# Fitting a minibinder to a Listeria Imm59 immunity protein

The surface covered by this 92-residue minibinder had two parts: a helical face with exposed hydrophobic side chains, and beside it a run of strands and loops offering backbone hydrogen bonds. It belonged to an Imm59 family immunity protein from Listeria.

Target sequence: MKRIDELQNIIYVEKLPVNVYNDHDLQPFEVVLQKEEERYQVFSTNERAGLQGIIVNFHSEEEAFEDMIMKARLMKKNYY

Starting binder: MALEKFLEMNSSPSEQKKFVKDPENIKAIIAELKAIPPAFKGDSEAYEELVSKIKRLGELLEEVEKKSSEEKLYEMMFIINEMIDIVREARQ

The predicted pose of the binder on its target:
Amino acid sequence: MKRIDELQNIIYVEKLPVNVYNDHDLQPFEVVLQKEEERYQVFSTNERAGLQGIIVNFHSEEEAFEDMIMKARLMKKNYY
Amino acid sequence: MALEKFLEMNSSPSEQKKFVKDPENIKAIIAELKAIPPAFKGDSEAYEELVSKIKRLGELLEEVEKKSSEEKLYEMMFIINEMIDIVREARQ
């Protein structure tokens, strides 16, 4: 399993369309990672920057980052 | 319903991956989505988009049956997520 700093570098190098811990306002066609209590939540945004589909919950920050990266690669491929 | 079961797994990503890995579950989701009535007649663009996603999901199922990969499983889950969004918005 990769460390968080390695996963953050992947996001940067690949220019993935993500919003991590609300570092900016919601934008269309991004994958959002946020923390609620002790759970990490990942979801995608649609063309109106609203929820696309469902929110998925993780107990591990690393697993949430990996899920976000996989989804963001697809988001970039399909919408960018 | 298979689609509802997938949605209920929102706190178990490993179970969602196992779910989409089973071709019978994907076939069931496709059948459920194809049975969505002509209620989309007032929004033909949304219906055409849904039909396109169903077609792509069927193609991915054939690919996964030949050779499964985490990338293809994620593609299927991504498309299911998009179809949920299309249906939800068409009903608003």

The binder's fifth helix lay across both parts, while the loop after its first helix met a target strand. All structures and binding changes here were computed, with nothing measured in a lab. Each variant was made from the parent, the best design up to that point. Target residues are labelled as such, and all others are the binder's.

## The long helix and the strand edge

The first variant combined E71Q and E75R in helix 5. E71 had grazed target M70, while E75 lay against target L74 and formed a salt bridge with target K77. Predicted affinity decreased sharply, and no reliable bound structure emerged. Arginine facing a lysine may have been repelled, though the two mutations could not be separated.

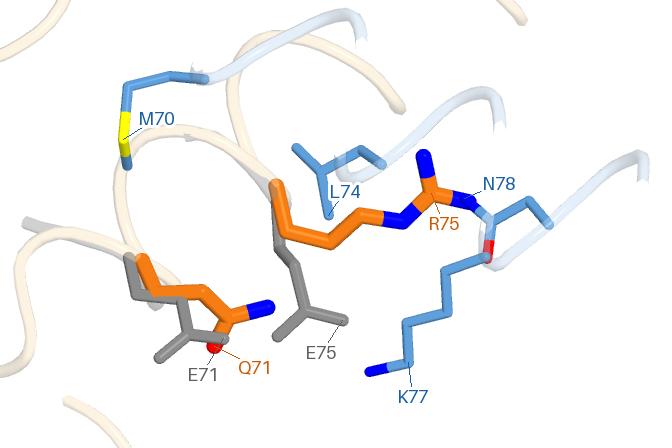
E71Q and E75R overlaid on the parent's pose near target M70, L74 and K77, with old side chains gray, new ones orange and target residues blue. Each close-up shows one of several predicted models, with close polar atoms joined by dashes; the text follows the consensus of the predictions, so the two can differ.

Next came L7Y, N10T and E82N. L7 had rested on target I54, N10 had paired backbones with target N57, and E82 had hydrogen-bonded to target Y79. With these in place, predicted binding fell steeply, leaving the pose uncertain. Tyrosine might have crowded leucine's spot, or the shorter N82 might have fallen short of its partner.

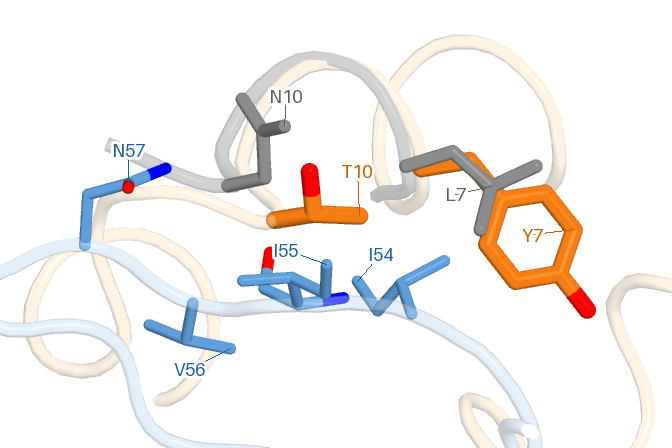
L7Y and N10T on the parent's pose, beside target I54 to N57.

E70D, D85F and R88K all lay in helix 5. E70 had brushed target M70, D85 had hydrogen-bonded to target N46 and touched target Q52, and R88 had bonded to the backbone of target G53. The modelled grip loosened greatly, with no trustworthy placement. A phenyl ring cannot replace aspartate's hydrogen bond, which was one plausible cost.

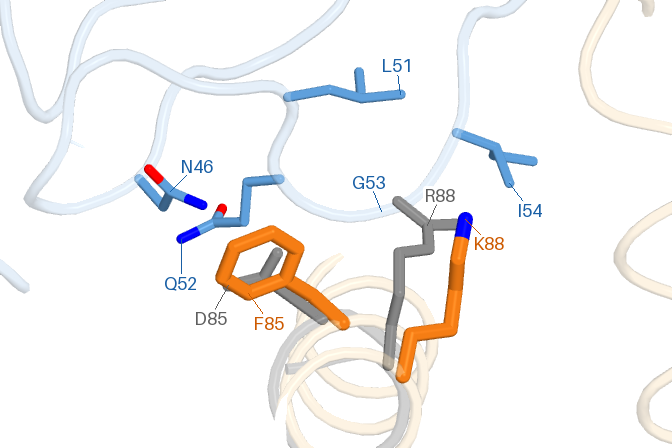
D85F and R88K on the parent's pose, near target N46, Q52 and G53.

P13F changed a helix 2 proline seated on target V56 and F58, while E71R and E75S changed the glutamates by target M70, L74 and K77. Predicted binding worsened badly, and the complex could not be modelled with confidence. Phenylalanine may have been too large for proline's seat, though the lost negative charges could also have mattered.

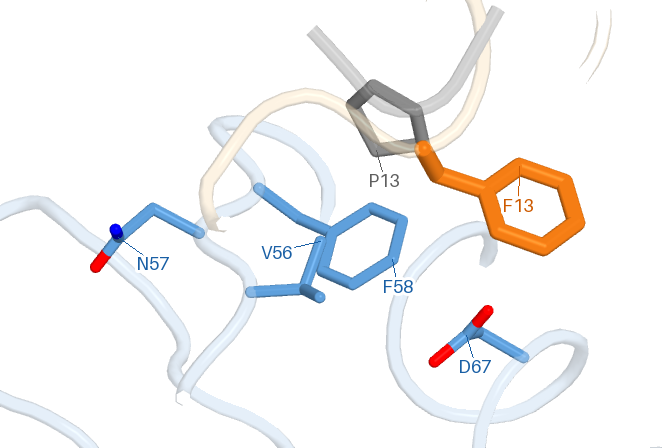
P13F on the parent's pose, near target V56, N57 and F58.

Another variant carried S11N, A31S and D85N. Loop residue S11 had only skimmed target R39 and N57, A31 in helix 3 had no lasting contact, and D85 had met target N46 and Q52. Predicted affinity increased, making this the new parent. N11 hydrogen-bonded to target N57, and N10 gained a bond to the backbone of target I55. N85 kept aspartate's contacts and S31 made none, so a better-fastened loop seemed the likeliest explanation.

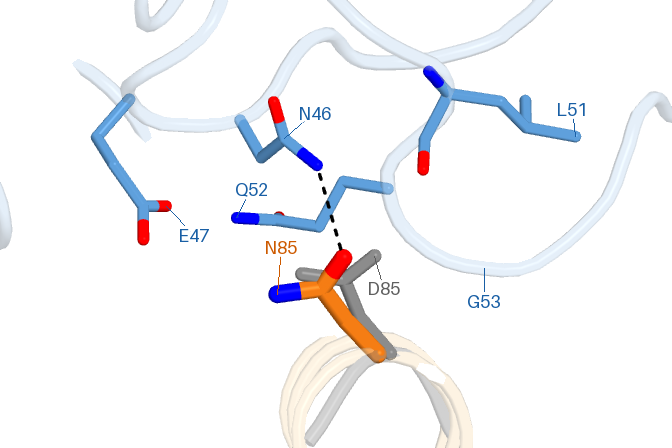
D85N beside target N46 and Q52.

## Around the target's glycine loop

N11H, R88H and E89Y followed. N11 had bonded to target N57, R88 to the backbone of target G53, and E89 to target N46, with a salt bridge to target R48. With the three rings in place, computed binding dropped heavily, and no dependable pose remained. Bulky, less flexible side chains may have been unable to reproduce those polar contacts.

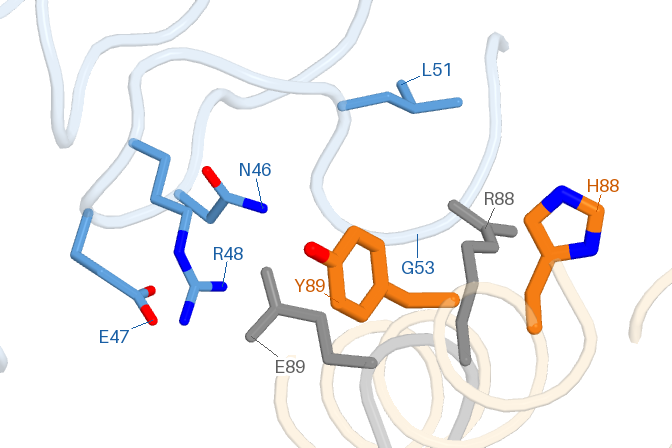
R88H and E89Y near target N46, R48 and G53.

E75A and R88S shortened two side chains, one lying on target L74 and the other reaching target G53. The predicted grip became far looser, and the binder's position was unresolved. Trimming both perhaps removed too much contact at once.

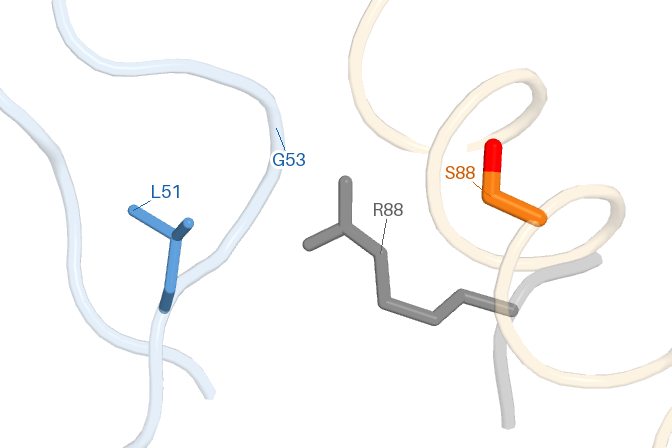
R88S near target L51 and G53.

S52E altered a helix 4 residue with no regular target contact. Its companion, N81D, replaced an asparagine that sat on target G53 and bonded to the backbones of target Q52 and I54. Predicted binding improved, and both were carried forward. D81 retained the target G53 and I54 contacts, R88 gained a bond to the backbone of target L51, and E52 stayed out of contact. Aspartate accepts hydrogen bonds from backbone NH groups well, which may have suited this loop.

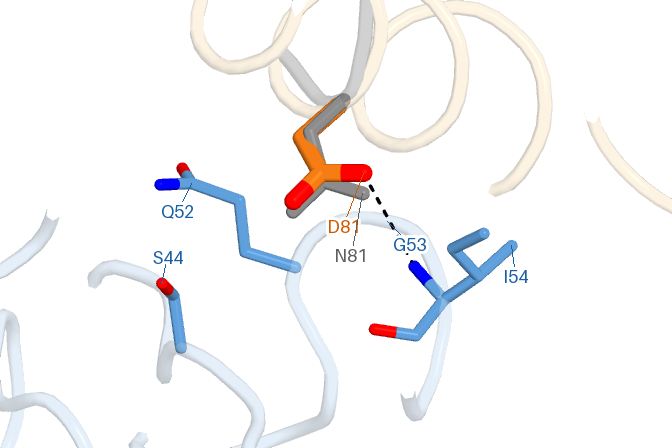
N81D against target Q52, G53 and I54.

E75R returned, now with F78L. E75 had touched target L74, and F78 had nestled among target L74, M75 and Y79. Predicted affinity decreased greatly, without a credible pose. Leucine may have underfilled the hydrophobic patch, but E75R had already appeared in one large loss, so the cause stayed ambiguous.

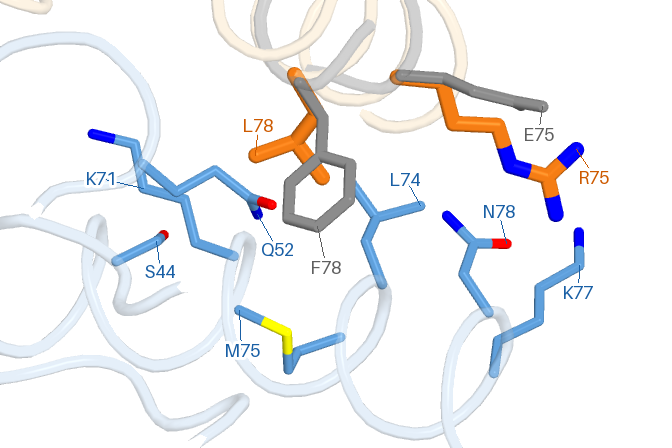
E75R and F78L on the parent's pose, near target L74, M75 and K77.

I26M in helix 3 and E65K in helix 4 changed residues without steady target contacts, while E89T removed the glutamate bonded to target N46 and R48. With this set, predicted binding rose, and it became the parent. T89 only grazed target N46, and M26 and K65 made no lasting contact. The contacts did not explain the gain, but the salt bridge was evidently dispensable.

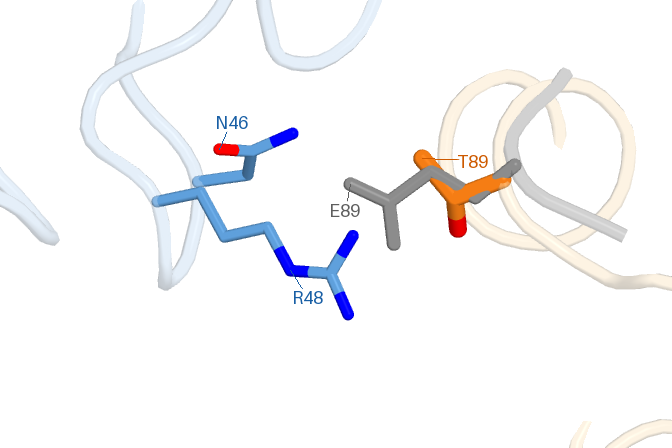
E89T beside target N46 and R48.

## The helical face and the flanking polar contacts

E70K, E71K and E75D changed three glutamates: the first had brushed target M70, the second rested on it, and the third lay on target L74. The modelled grip neither tightened nor loosened appreciably, so the parent stayed. K70 formed a salt bridge with target E66 and leaned on target M70, and T89 bonded to target R48. However, K71 approached the like-charged target K77, and D75 scarcely reached target L74. Gains and losses may have cancelled.

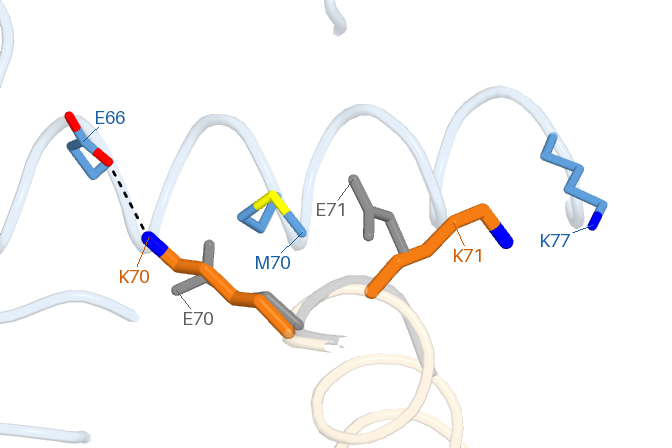
E70K and E71K near target E66, M70 and K77.

N11S was paired with I84K. N11 had by then bonded to both target R39 and N57, and I84 had covered target G53. Predicted binding worsened substantially. S11 hardly reached target N57, and K84 had no stable contact. Although T89 bonded to target R48, N10 and D81 lost their bonds to the backbones of target I55 and I54, and P13 left target N57. The two mutations apparently weakened neighbouring anchors as well as their own.

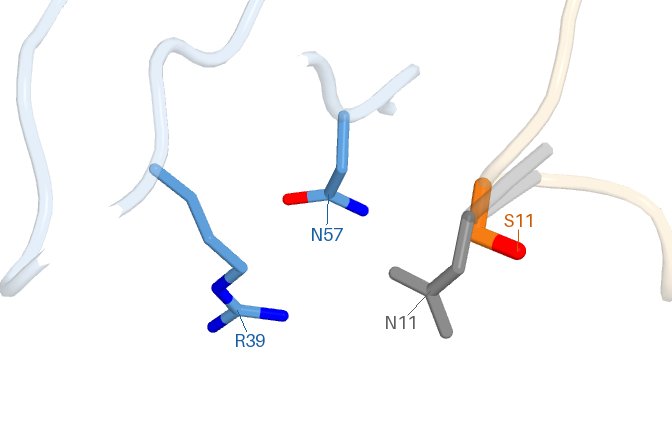
N11S beside target R39 and N57.

N10S, N85D and R88N came together. N10 had bonded to target I55 and N57, N85 had met target N46 and Q52, and R88 had held the backbones of target L51 and G53. Predicted affinity roughly matched the parent's, and the mutations were not kept. S10 preserved only the backbone pairing with target N57, and N88 lost contact. Compensation may have come from a D85 salt bridge and a T89 hydrogen bond to target R48, plus a backbone bond between D81 and target G53.

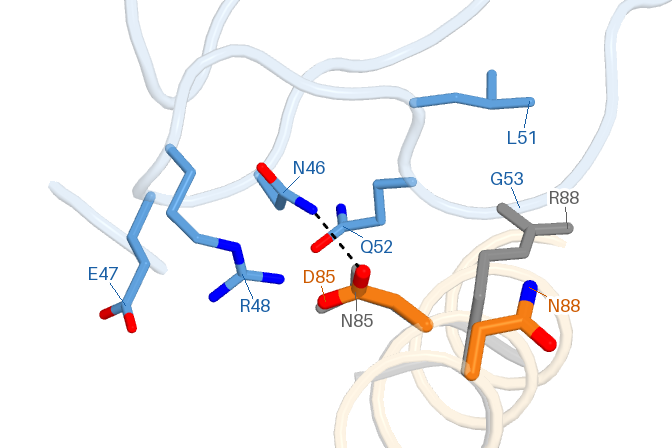
N85D and R88N near target N46, R48, L51 and G53.

N10T and D81K replaced two residues bonded to target backbone, N10 at I55 and N57, and D81 at I54. With both present, predicted binding plunged, and no convincing pose was found. Lysine cannot accept a hydrogen bond through its charged tip as aspartate does. Threonine's branching might also have strained the loop, since both N10T variants fared poorly while the serine variant held.

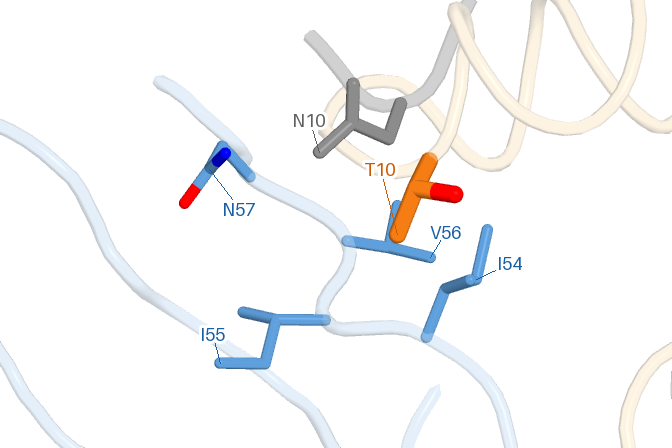
N10T on the parent's pose, beside target I55 and N57.

## The aromatic pair and the edges of the site

The next variant joined E75D, F78W and R88K. E75 had touched target L74, F78 had fitted among target K71, L74, M75 and Y79, and R88 had bonded to target L51 and G53. The computed grip loosened drastically, leaving the placement in doubt. E75D had been tolerated in another combination, so suspicion fell on an oversized tryptophan or on the lysine.

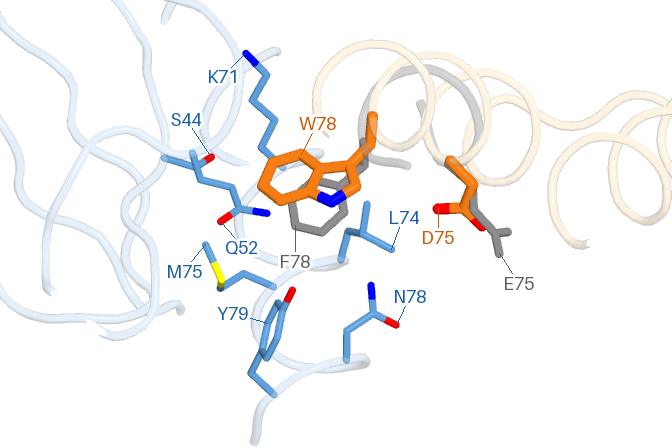
E75D and F78W near target K71, L74, M75 and Y79.

E71D shortened the glutamate on target M70. Alongside it, Y74F removed the hydroxyl from a tyrosine that hydrogen-bonded to target D67 and lay against target D67, M70 and K71. Predicted binding worsened severely, with no reliable complex. Losing that bond was a plausible cause, although E71D could have contributed.

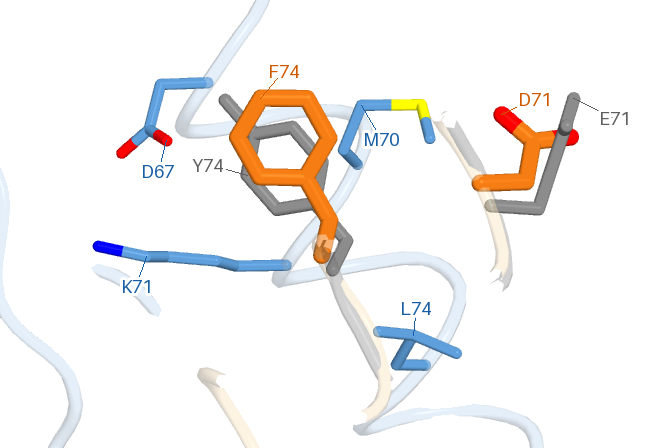
E71D and Y74F near target D67, M70 and K71.

N11Y, I84P and R88H replaced, respectively, the bonding partner of target R39 and N57, the cover over target G53, and the link to the backbones of target L51 and G53. Predicted affinity decreased. Y11 just skimmed target N57 and H88 lost contact, while P84 still sat on target G53. N10 and N85 added bonds to target N57 and E47, but E71 and E82 stopped resting on target M70 and Y79. The lost N11 bonds, or a helix distorted by proline, could have been responsible.

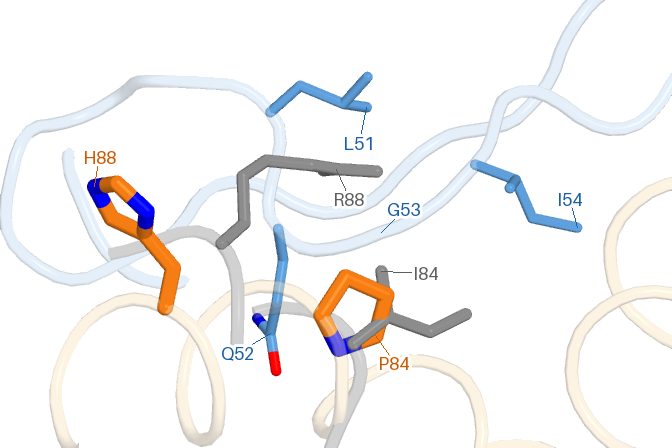
I84P and R88H near target L51 and G53.

E70Y, E75Q and R88Q changed residues that had grazed target M70, lain on target L74, and bonded to target L51 and G53. With these installed, predicted binding stayed about level, and the parent was retained. Y70 settled on target M70 as E71 left it, Q75 still touched target L74, and Q88 made no steady contact. This suggested that neither the charge at 75 nor the R88 bonds were essential.

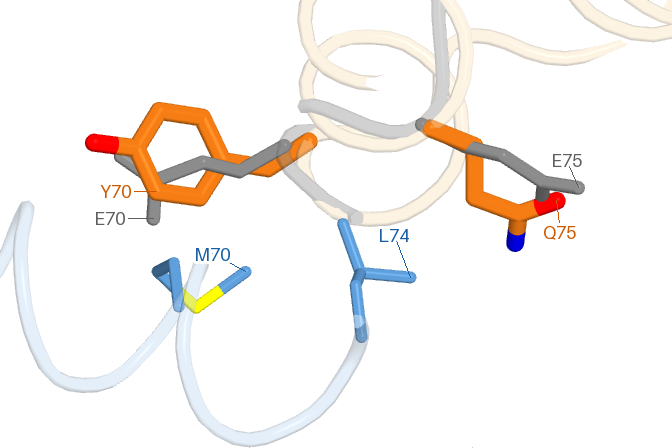
E70Y and E75Q beside target M70 and L74.

## What this surface wanted

The best design carried S11N, I26M, A31S, S52E, E65K, N81D, D85N and E89T. It had a confidently modelled interface and was predicted to bind far better than the start.

Final binder: MALEKFLEMNNSPSEQKKFVKDPENMKAIISELKAIPPAFKGDSEAYEELVEKIKRLGELLEEVKKKSSEEKLYEMMFIIDEMINIVRTARQ

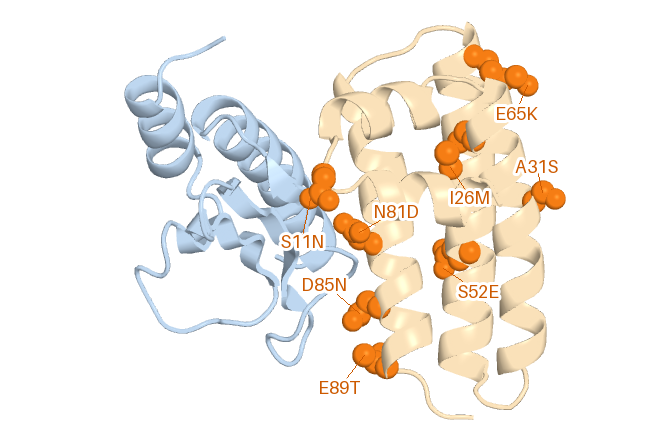
The final complex, with the target pale blue, the binder pale orange and side chains that differ from the start as orange spheres.

Because mutations always came in groups, each preference was an inference. On the target's helical face, the predictions favored Y74 bonded to target D67, and F78 among target L74, M75 and Y79, with E82 bonding to the last. Along the strand edge, they favored asparagines at 10 and 11 for hydrogen bonding, flanked by nonpolar L7 and P13. Around target G53, they favored an acceptor such as D81, hydrophobic I84, and asparagine or aspartate at 85 facing target N46.

Position 70 accepted lysine or tyrosine, 75 accepted glutamate, aspartate or glutamine, and 88 could exchange arginine for an amide in some combinations. The predictions argued against resizing F78, removing the Y74 hydroxyl, placing threonine at 10, putting rings at 11 or 85, and introducing positive charge at 75, 81 or 84.